A glycine, with no side chain to shield its backbone, sat in a loop beside the helical surface of this site. The target was a helix-turn-helix protein and the binder an antibody Fv.

Target sequence: MGKFPERLRKLREERKMKRYILSQVCGLHSDAIRRYERGESEPDLASIIAIANFFEVSLDYLVGRADYR

Starting binder: VH: EVQLVESGPALVKPTQTLTLTCSFSGFSLSTSNFYFSWIRQPPGKALEWLALILQIDDFEYITYSSSLKTRLTISKDTSKSQVVLTMTNMDPVDTATYYCARTYRVPDRGYTGFDLWGRGTLVTVSS VL: QPVLTQPPSASGTPGQRVTISCSGSSSNLGFLTISWYQQVPGTAPKLLIYGDSNRPSGVPDRFSGSKSATSASLAISGLQSEDEADYYCAAEPYGSLGNVVFGGGTKLTVL

Predicted complex (target, then binder):
């Protein structure tokens, strides 16, 4: 997943959101964002699209293939 | 019994501000599993989503219809079991039945659609 | 915002199976959550299907939903006279709470 855990944490902290709140708003298990940020699991396609849509960023930015949002 | 009940004026003059209240009963806002929307339906026409409010603990999340966002304000008062919509600068094209509706989060499954609706309140905008 | 297109009307006789389609104008439905609502004239809408194909408690199993990349369908088997109503599809983008778009509705007549 490359830079995904780091970029996820950056986006969440910019909005001053707790991990479980972001999980719930995106329709995920409450522990999901914590596990993604720690590299303990990877999101499936639906989950990573939900995260990208919530933050209004490209998938390429989110996973580290691009440096601009 | 679980209910949503809309209240507000039946008649509004052009340029006035509409305030609608959704009173809910039979469930608690203290859980993080529910959010509320306002949806309207002009007579004989399709449904149109207006606004959403969600609270998870101390976090409040609000979204508005992009075409109407400058005219809309949504808020809630958990102590009164109410959600309030304000819509400014009313016009005859805003004549519609206004509904309050609920969505909830199924743990590990995501959000439902609007699983509970109020009966609606007709707001007529005329001179 | 996507436009959801439904046929303006549909009809069937009691016992038949009827399908109502919902298609996006230029969007991929694969990244949208689809729900379906029944509205009997003069009443509030009622949820029939959420999450593309899930049926809430209390909705008869003769109502079913499906979605492909380009369209969604509501199927009503064993059509009954009380199924005469307006039917709306709605779409919500993944992760974007709110921003719901409704189709134009389909008036179902039971002959």
């Amino acid at each position: 997943m490359g830079k995904f855990p780091e970029r996820l944490r950056k986006l969440r902290e910019e909005r001053k959101m707790k991990r479980y709140i972001l999980s719930q708003v995106c329709g995920l298990h409450s522990d999901a964002i914590r596990r993604y940020e720690r590299g303990e699991s990877e999101p499936d396609l639906a989950s990573i699209i939900a995260i990208a849509n919530f933050f209004e960023v490209s998938l390429d930015y989110l996973v580290g293939r691009a440096d601009y949002r | 019994e679980v209910q949503l009940v809309e209240s507000g004026p039946a008649l509004v003059k052009p340029t006035q501000t509409l305030t609608l209240t959704c009173s809910f009963s039979g469930f608690s806002l203290s859980t993080s599993n529910f959010y509320f929307s306002w949806i309207r339906q002009p007579p004989g026409k399709a449904l149109e989503w207006l606004a959403l409010i969600l609270q998870i603990d101390d976090f409040e999340y609000i979204t508005y219809s992009s075409s109407l966002k400058t005219r809309l304000t949504i808020s809630k008062d958990t102590s009164k079991s109410q959600v309030v919509l304000t819509m400014t600068n009313m016009d005859p094209v805003d004549t519609a039945t206004y509904y309050c509706a609920r969505t909830y989060r199924v743990p590990d499954r995501g959000y439902t659609g609007f699983d509970l609706w109020g009966r609606g309140t007709l707001v007529t905008v005329s001179s | 915002q996507p436009v959801l297109t439904q046929p303006p009307s549909a009809s069937g006789t009691p016992g038949q199976r009827v399908t109502i389609s919902c298609s996006g104008s230029s969007s991929n439905l694969g990244f949208l959550t689809i729900s379906w609502y029944q509205q009997v004239p003069g009443t509030a809408p009622k949820l029939l299907i959420y999450g593309d194909s899930n049926r809430p408690s209390g909705v008869p199993d003769r109502f079913s939903g499906s979605k492909s990349a380009t369209s969604a369908s509501l199927a009503i088997s064993g059509l009954q006279s009380e199924d005469e109503a307006d039917y709306y599809c709605a779409a919500e983008p993944y992760g974007s709470l709110g921003n719901v778009v409704f189709g134009g509705g389909t008036k179902l007549t039971v002959l």

Numbering runs sequentially along each chain and follows no antibody scheme. All structures and effects described here were predicted by a model, and none was measured in an experiment.

At the start, heavy-chain I56, F59 and Y61 together covered target M17, I21, Q24 and F54, while heavy-chain D57 hydrogen-bonded to target Y20. In CDR-H3, R105 and Y111 bonded to the target backbone at L28 and Q24, respectively. Light-chain F31, Y94 and L97 lay against target V25, A46, I49 and A50. Each design was compared with its parent sequence, the best found up to then.

The first design, heavy-chain D108Q with light-chain F31P/Y94P/S96E, scored below the parent sequence. The glutamine gained a hydrogen bond to target S30, but proline at light-chain 94 no longer reached target A46. Losing aromatic bulk against this helix may have outweighed the polar gain.

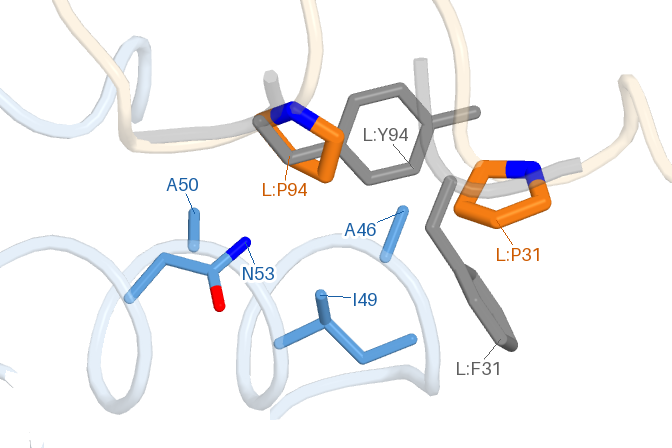
Light-chain F31P/Y94P beside target A46, I49, A50 and N53, with old side chains gray, new ones orange and target residues blue. In every panel, a dashed line is a polar contact in that particular model; only those that persist from model to model count as bonds in the text.

Heavy-chain D57V/D108S/Y111V with light-chain S96Y was predicted to diminish binding sharply. None of the new side chains held a steady contact. Valine cannot hydrogen-bond through its side chain, and the bonds to target Y20 and Q24 disappeared, along with that from heavy-chain R105 to target L28.

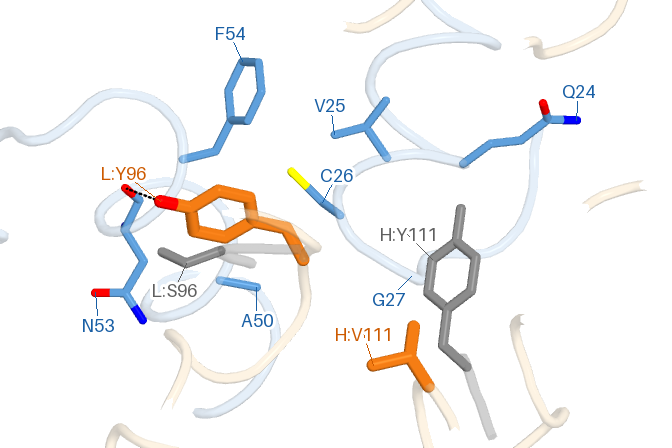
Heavy-chain Y111V and light-chain S96Y with target Q24, G27, N53 and neighbors.

For heavy-chain S32P/F59Y with light-chain P93Y/G95P, the predicted effect was negative. Packing extended at target V25, C26 and A50, yet the backbone of light-chain Y94 lost its hydrogen bond to target N53. Moving a proline within CDR-L3 may have distorted that loop.

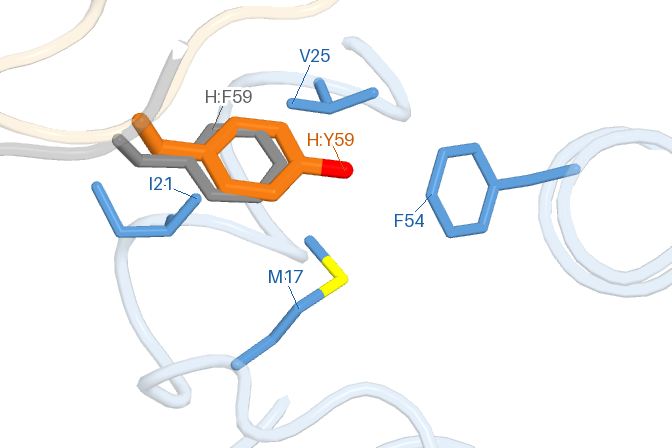
Heavy-chain F59Y among target M17, I21, V25 and F54.

Heavy-chain P107L/D108G with light-chain L97P came out ahead in the prediction and became the parent sequence. The new heavy-chain residues only grazed the target, but their neighbors R109 and G110 formed backbone-to-backbone hydrogen bonds with target G27. Removing a proline and adding a glycine plausibly let CDR-H3 bend toward that accessible backbone. Heavy-chain R105 gave up its bond to target L28, and heavy-chain Y111 left target Q24. Light-chain P97 rested on target V25 as leucine had, and its share of the gain was unresolved.

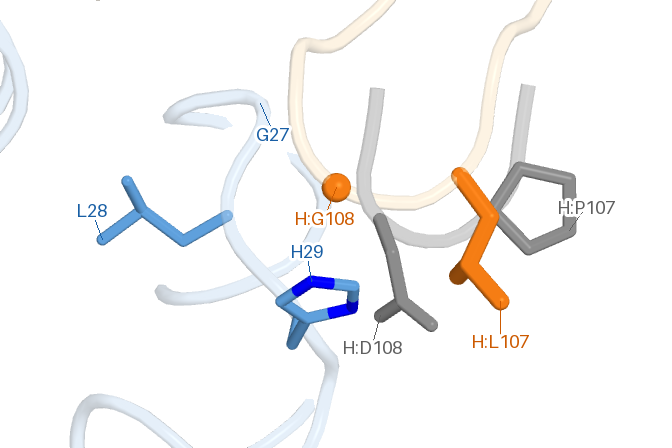
Heavy-chain P107L/D108G next to target G27, L28 and H29.

Heavy-chain D57G/Y61H/R109Y scored far below this new parent sequence. Histidine still met target F54, but glycine abandoned target Y20. Replacing the arginine removed a salt bridge to target D44, and heavy-chain positions 109 and 110 lost their backbone bonds to target G27.

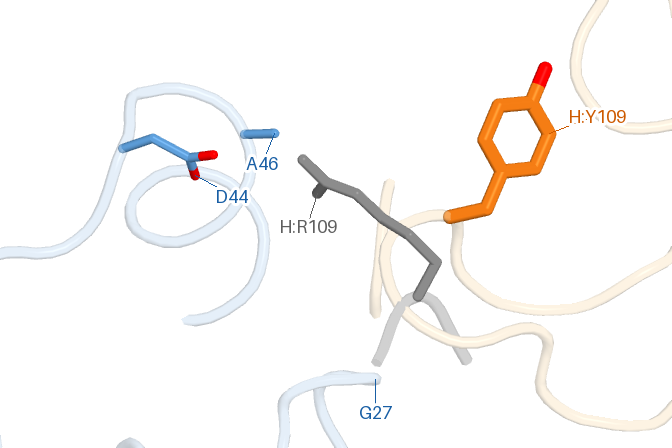
Heavy-chain R109Y with target G27, D44 and A46.

Heavy-chain D57E/L107P/G108D with light-chain P97L was predicted to be deleterious. The longer glutamate kept the bond to target Y20 and added a salt bridge to target K18. However, the other substitutions restored the starting residues, and heavy-chain R109 let go of target G27, so the glutamate was not necessarily at fault.

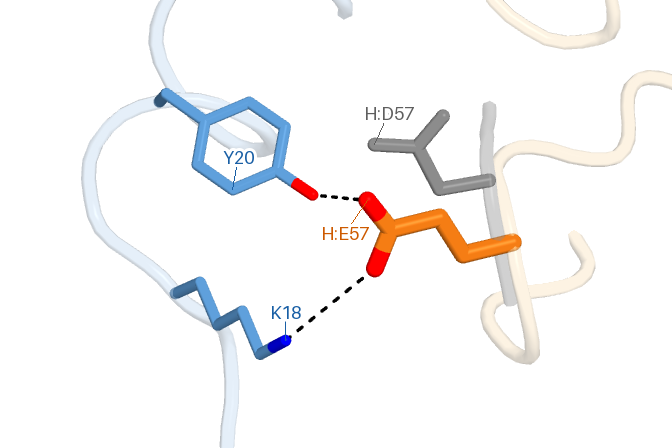
Heavy-chain D57E near target K18 and Y20.

Heavy-chain F36V/Y104F/R105I/Y111D was predicted to boost binding and was carried forward as the parent sequence. None of the new residues made a firm contact, with isoleucine merely brushing target Q24 where arginine had packed. Elsewhere, heavy-chain I56 reached target V25 and heavy-chain L107 settled against target G27, although heavy-chain R109 lost its backbone bond there. The benefit was probably indirect, through resettling of the loops, and belonged to no identifiable single substitution.

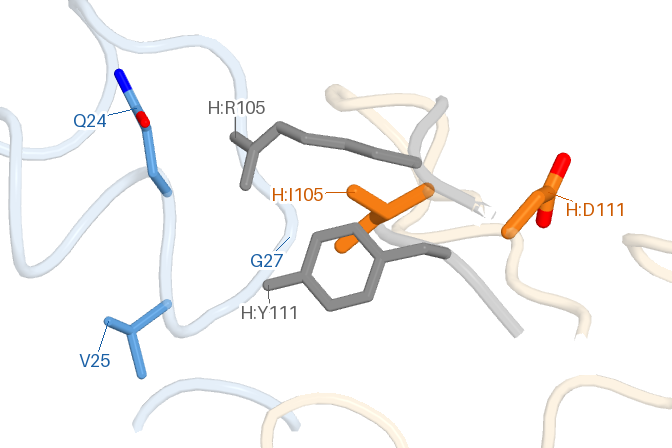
Heavy-chain R105I/Y111D beside target Q24, V25 and G27.

Heavy-chain T103V/L107P/G108D with light-chain F31Y came out behind in the prediction. Proline gave up the leucine's packing against target Q24 and G27, and aspartate exchanged the glycine's bond to G27 for contacts with target H29 and S30. The tyrosine's added reach to target A46 apparently did not compensate.

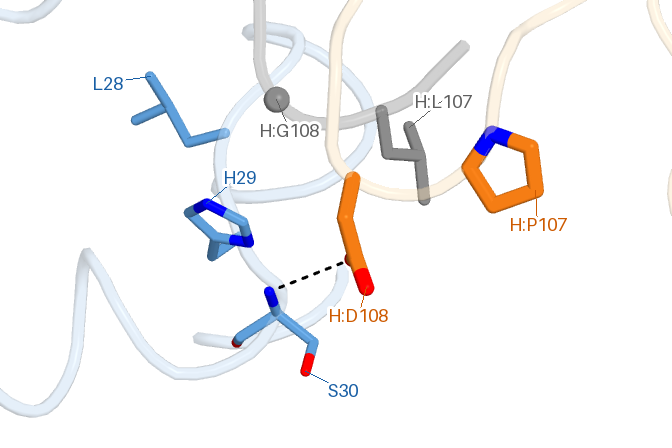
Heavy-chain L107P/G108D near target L28, H29 and S30, with the old binder laid onto the new pose.

With heavy-chain L54G/L107R and light-chain Y94I/G95D, the predicted effect was strongly negative. The model could not place the binder reliably, leaving the new contacts unknown. Light-chain G95 had lain close to target C26, A50 and F54, a largely nonpolar spot that may have accommodated aspartate poorly.

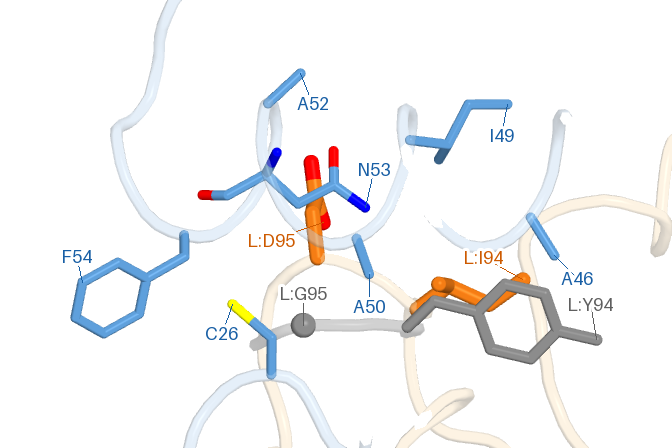
Light-chain Y94I/G95D laid onto the earlier design's pose, near target C26, A46, A50, N53 and F54.

Heavy-chain Y35H/D57S with light-chain P93A scored far below the parent sequence. Serine still hydrogen-bonded to target Y20 but no longer packed against it, and histidine lost faint contacts with target Q24 and V25. These small differences did not explain so large a drop.

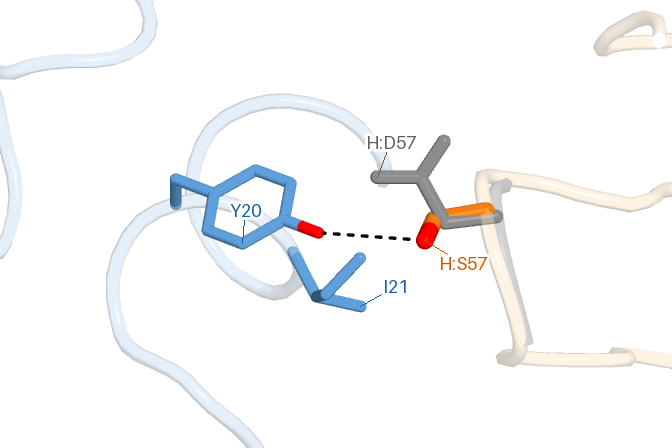
Heavy-chain D57S next to target Y20 and I21.

Heavy-chain Y61F/G108S/R109S with light-chain G95I was predicted to be highly deleterious. No dependable bound arrangement emerged. The replaced heavy-chain glycine had bonded to target G27 and the light-chain one had sat near target C26 and A50, so backbone strain or crowding was a possible cause.

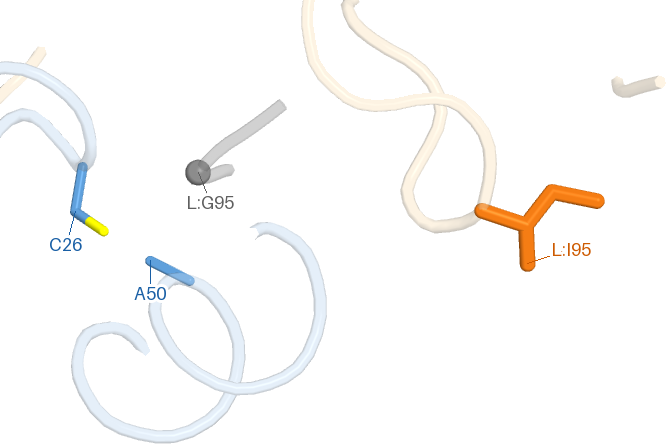
Light-chain G95I superimposed on the earlier design's pose, beside target C26 and A50.

Heavy-chain F59Y/I105A with light-chain Y94R fell behind in the prediction. The new tyrosine covered target M17, I21 and V25 just as phenylalanine had, while alanine made no steady contact. Arginine preserved the backbone bond to target N53 but missed target A46, suggesting a poorer fit to this nonpolar helix face.

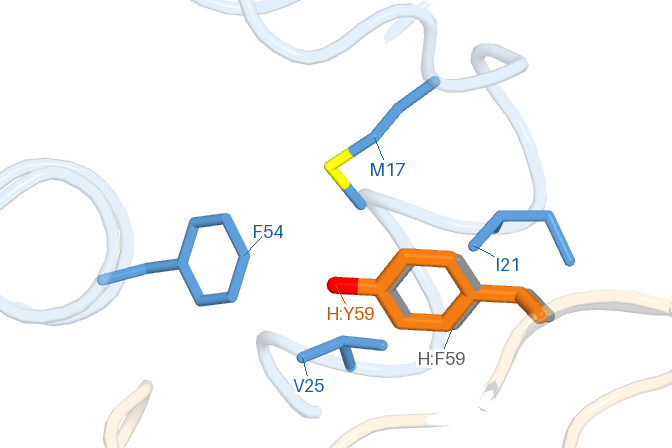
Heavy-chain F59Y against target M17, I21, V25 and F54.

Heavy-chain Y61L/I105L/L107Y was predicted to be roughly neutral. Contact with target F54 weakened, the residues at 105 and 107 disengaged, and heavy-chain G108 lost its bond to target G27, though heavy-chain G110 kept its own. The contacts did not explain this tolerance, which suggested that those lost were not indispensable.

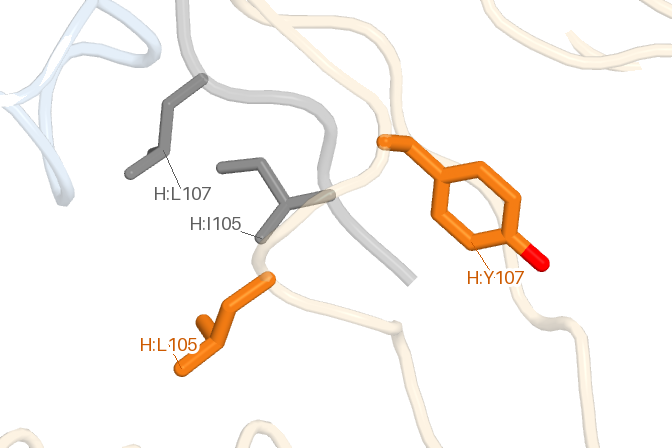
Heavy-chain I105L/L107Y, with the old binder laid onto the new pose and no target residue near enough to draw.

Heavy-chain I105Q/G108Q with light-chain G95R was predicted to diminish binding greatly. The glutamines hydrogen-bonded to target Q24 and H29, and arginine leaned on target A50. At target G27, heavy-chain R109 regained a backbone bond, but positions 108 and 110 lost theirs. The added polar contacts apparently could not offset a rearranged loop.

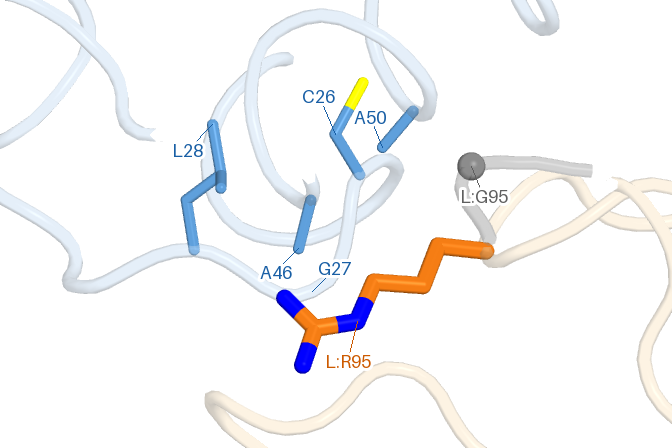
Light-chain G95R with target C26, G27, L28, A46 and A50.

Heavy-chain V106Y/L107P with light-chain Y94F scored below the parent sequence. Phenylalanine reproduced the old tyrosine's contacts with target A46, A50 and N53. The likelier cost lay in CDR-H3, where neither new residue engaged the target and the leucine's packing against target Q24 and G27 vanished.

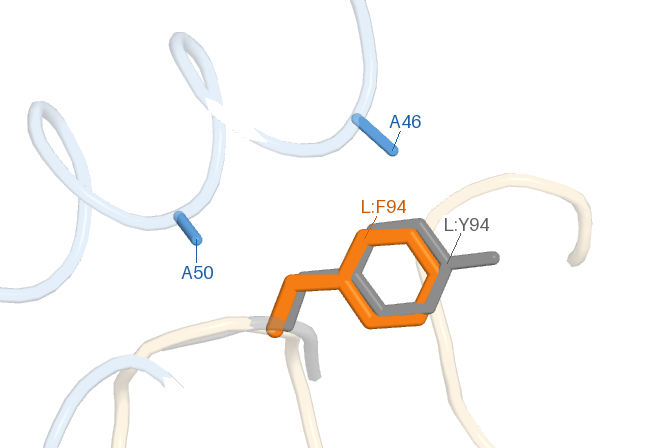
Light-chain Y94F beside target A46 and A50.

Heavy-chain Y35L/G108H/R109Q with light-chain F31W came out far behind in the prediction. Tryptophan and glutamine each reached target A46, and the glutamine's backbone bonded to target G27. Heavy-chain positions 108 and 110 lost their bonds to that glycine, however, consistent with histidine disturbing the loop's fit.

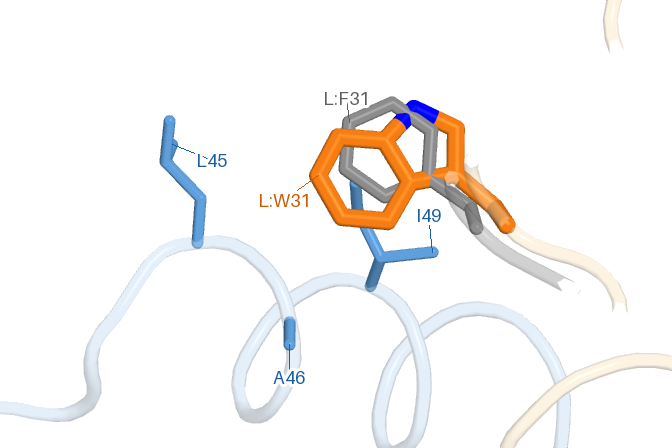
Light-chain F31W near target L45, A46 and I49.

For heavy-chain F59Y/L107R with light-chain P97F, the predicted effect was large and negative. The light-chain phenylalanine maintained contact with target V25, but the heavy-chain tyrosine did not. Arginine found no steady partner, and heavy-chain G110 lost its bond to target G27.

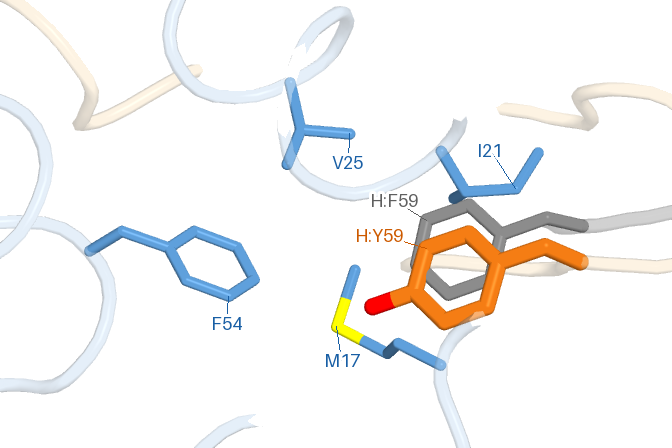
Heavy-chain F59Y with target M17, I21, V25 and F54.

Heavy-chain I105S/G108K with light-chain Y94L/P97A was predicted to be deleterious. Leucine retained the tyrosine's contacts, whereas alanine seemed too small to reach target V25. Lysine lacked the glycine's backbone bond to target G27, and neighboring heavy-chain L107 lifted away from target Q24 and G27.

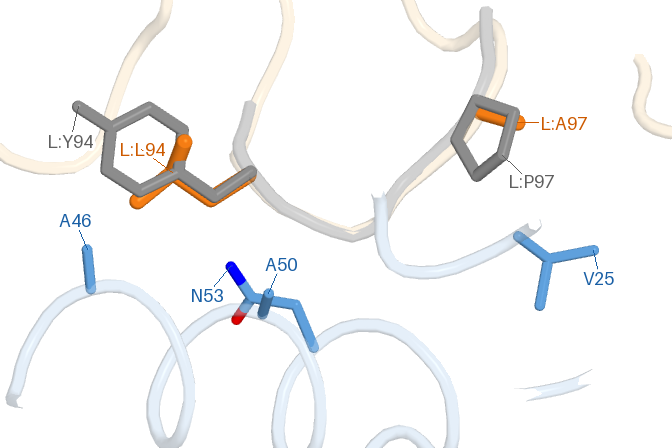
Light-chain Y94L/P97A among target V25, A46, A50 and N53.

The best design overall was the seventh, which carried heavy-chain F36V/Y104F/R105I/P107L/D108G/Y111D and light-chain L97P. It scored above the starting binder, and its interface was predicted with confidence.

Final binder: VH: EVQLVESGPALVKPTQTLTLTCSFSGFSLSTSNFYVSWIRQPPGKALEWLALILQIDDFEYITYSSSLKTRLTISKDTSKSQVVLTMTNMDPVDTATYYCARTFIVLGRGDTGFDLWGRGTLVTVSS VL: QPVLTQPPSASGTPGQRVTISCSGSSSNLGFLTISWYQQVPGTAPKLLIYGDSNRPSGVPDRFSGSKSATSASLAISGLQSEDEADYYCAAEPYGSPGNVVFGGGTKLTVL

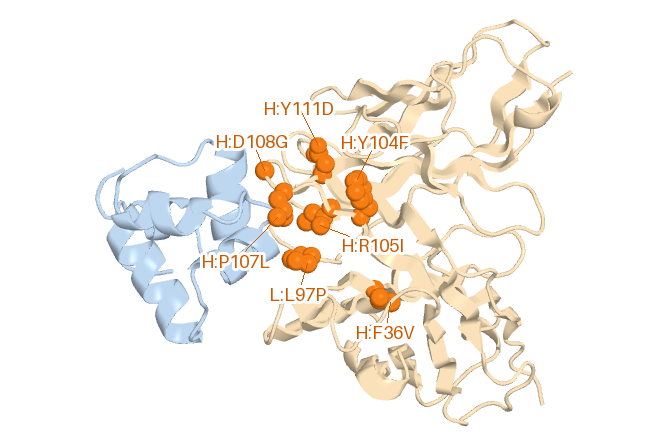
The whole final complex, with the target pale blue, the binder pale orange and side chains that differ from the start as orange spheres.

Because substitutions always came in groups, the preferences at individual positions remained inferences. The predictions favored a CDR-H3 that laid its backbone against target G27, with glycines at heavy-chain 108 and 110 and a leucine at 107, where tyrosine was also tolerated. Every design that replaced heavy-chain G108 fell behind, even when it gained side-chain contacts with target H29 or S30, and every design that lost the heavy-chain G110 bond fell far behind.

On the helices, the predictions favored hydrophobic cover: heavy-chain I56 and F59 over target M17, I21 and V25, light-chain P97 on target V25, and aromatic light-chain F31 and Y94 across target L45, A46, I49 and A50. Heavy-chain Y61 on target F54 appeared more negotiable. The preferred polar anchors were an aspartate at heavy-chain 57 for target Y20 and the light-chain 94 backbone for target N53. The predictions weighed against designs that removed that acid, restored proline at heavy-chain 107, added a hydroxyl to heavy-chain F59, or put a larger residue in place of light-chain G95.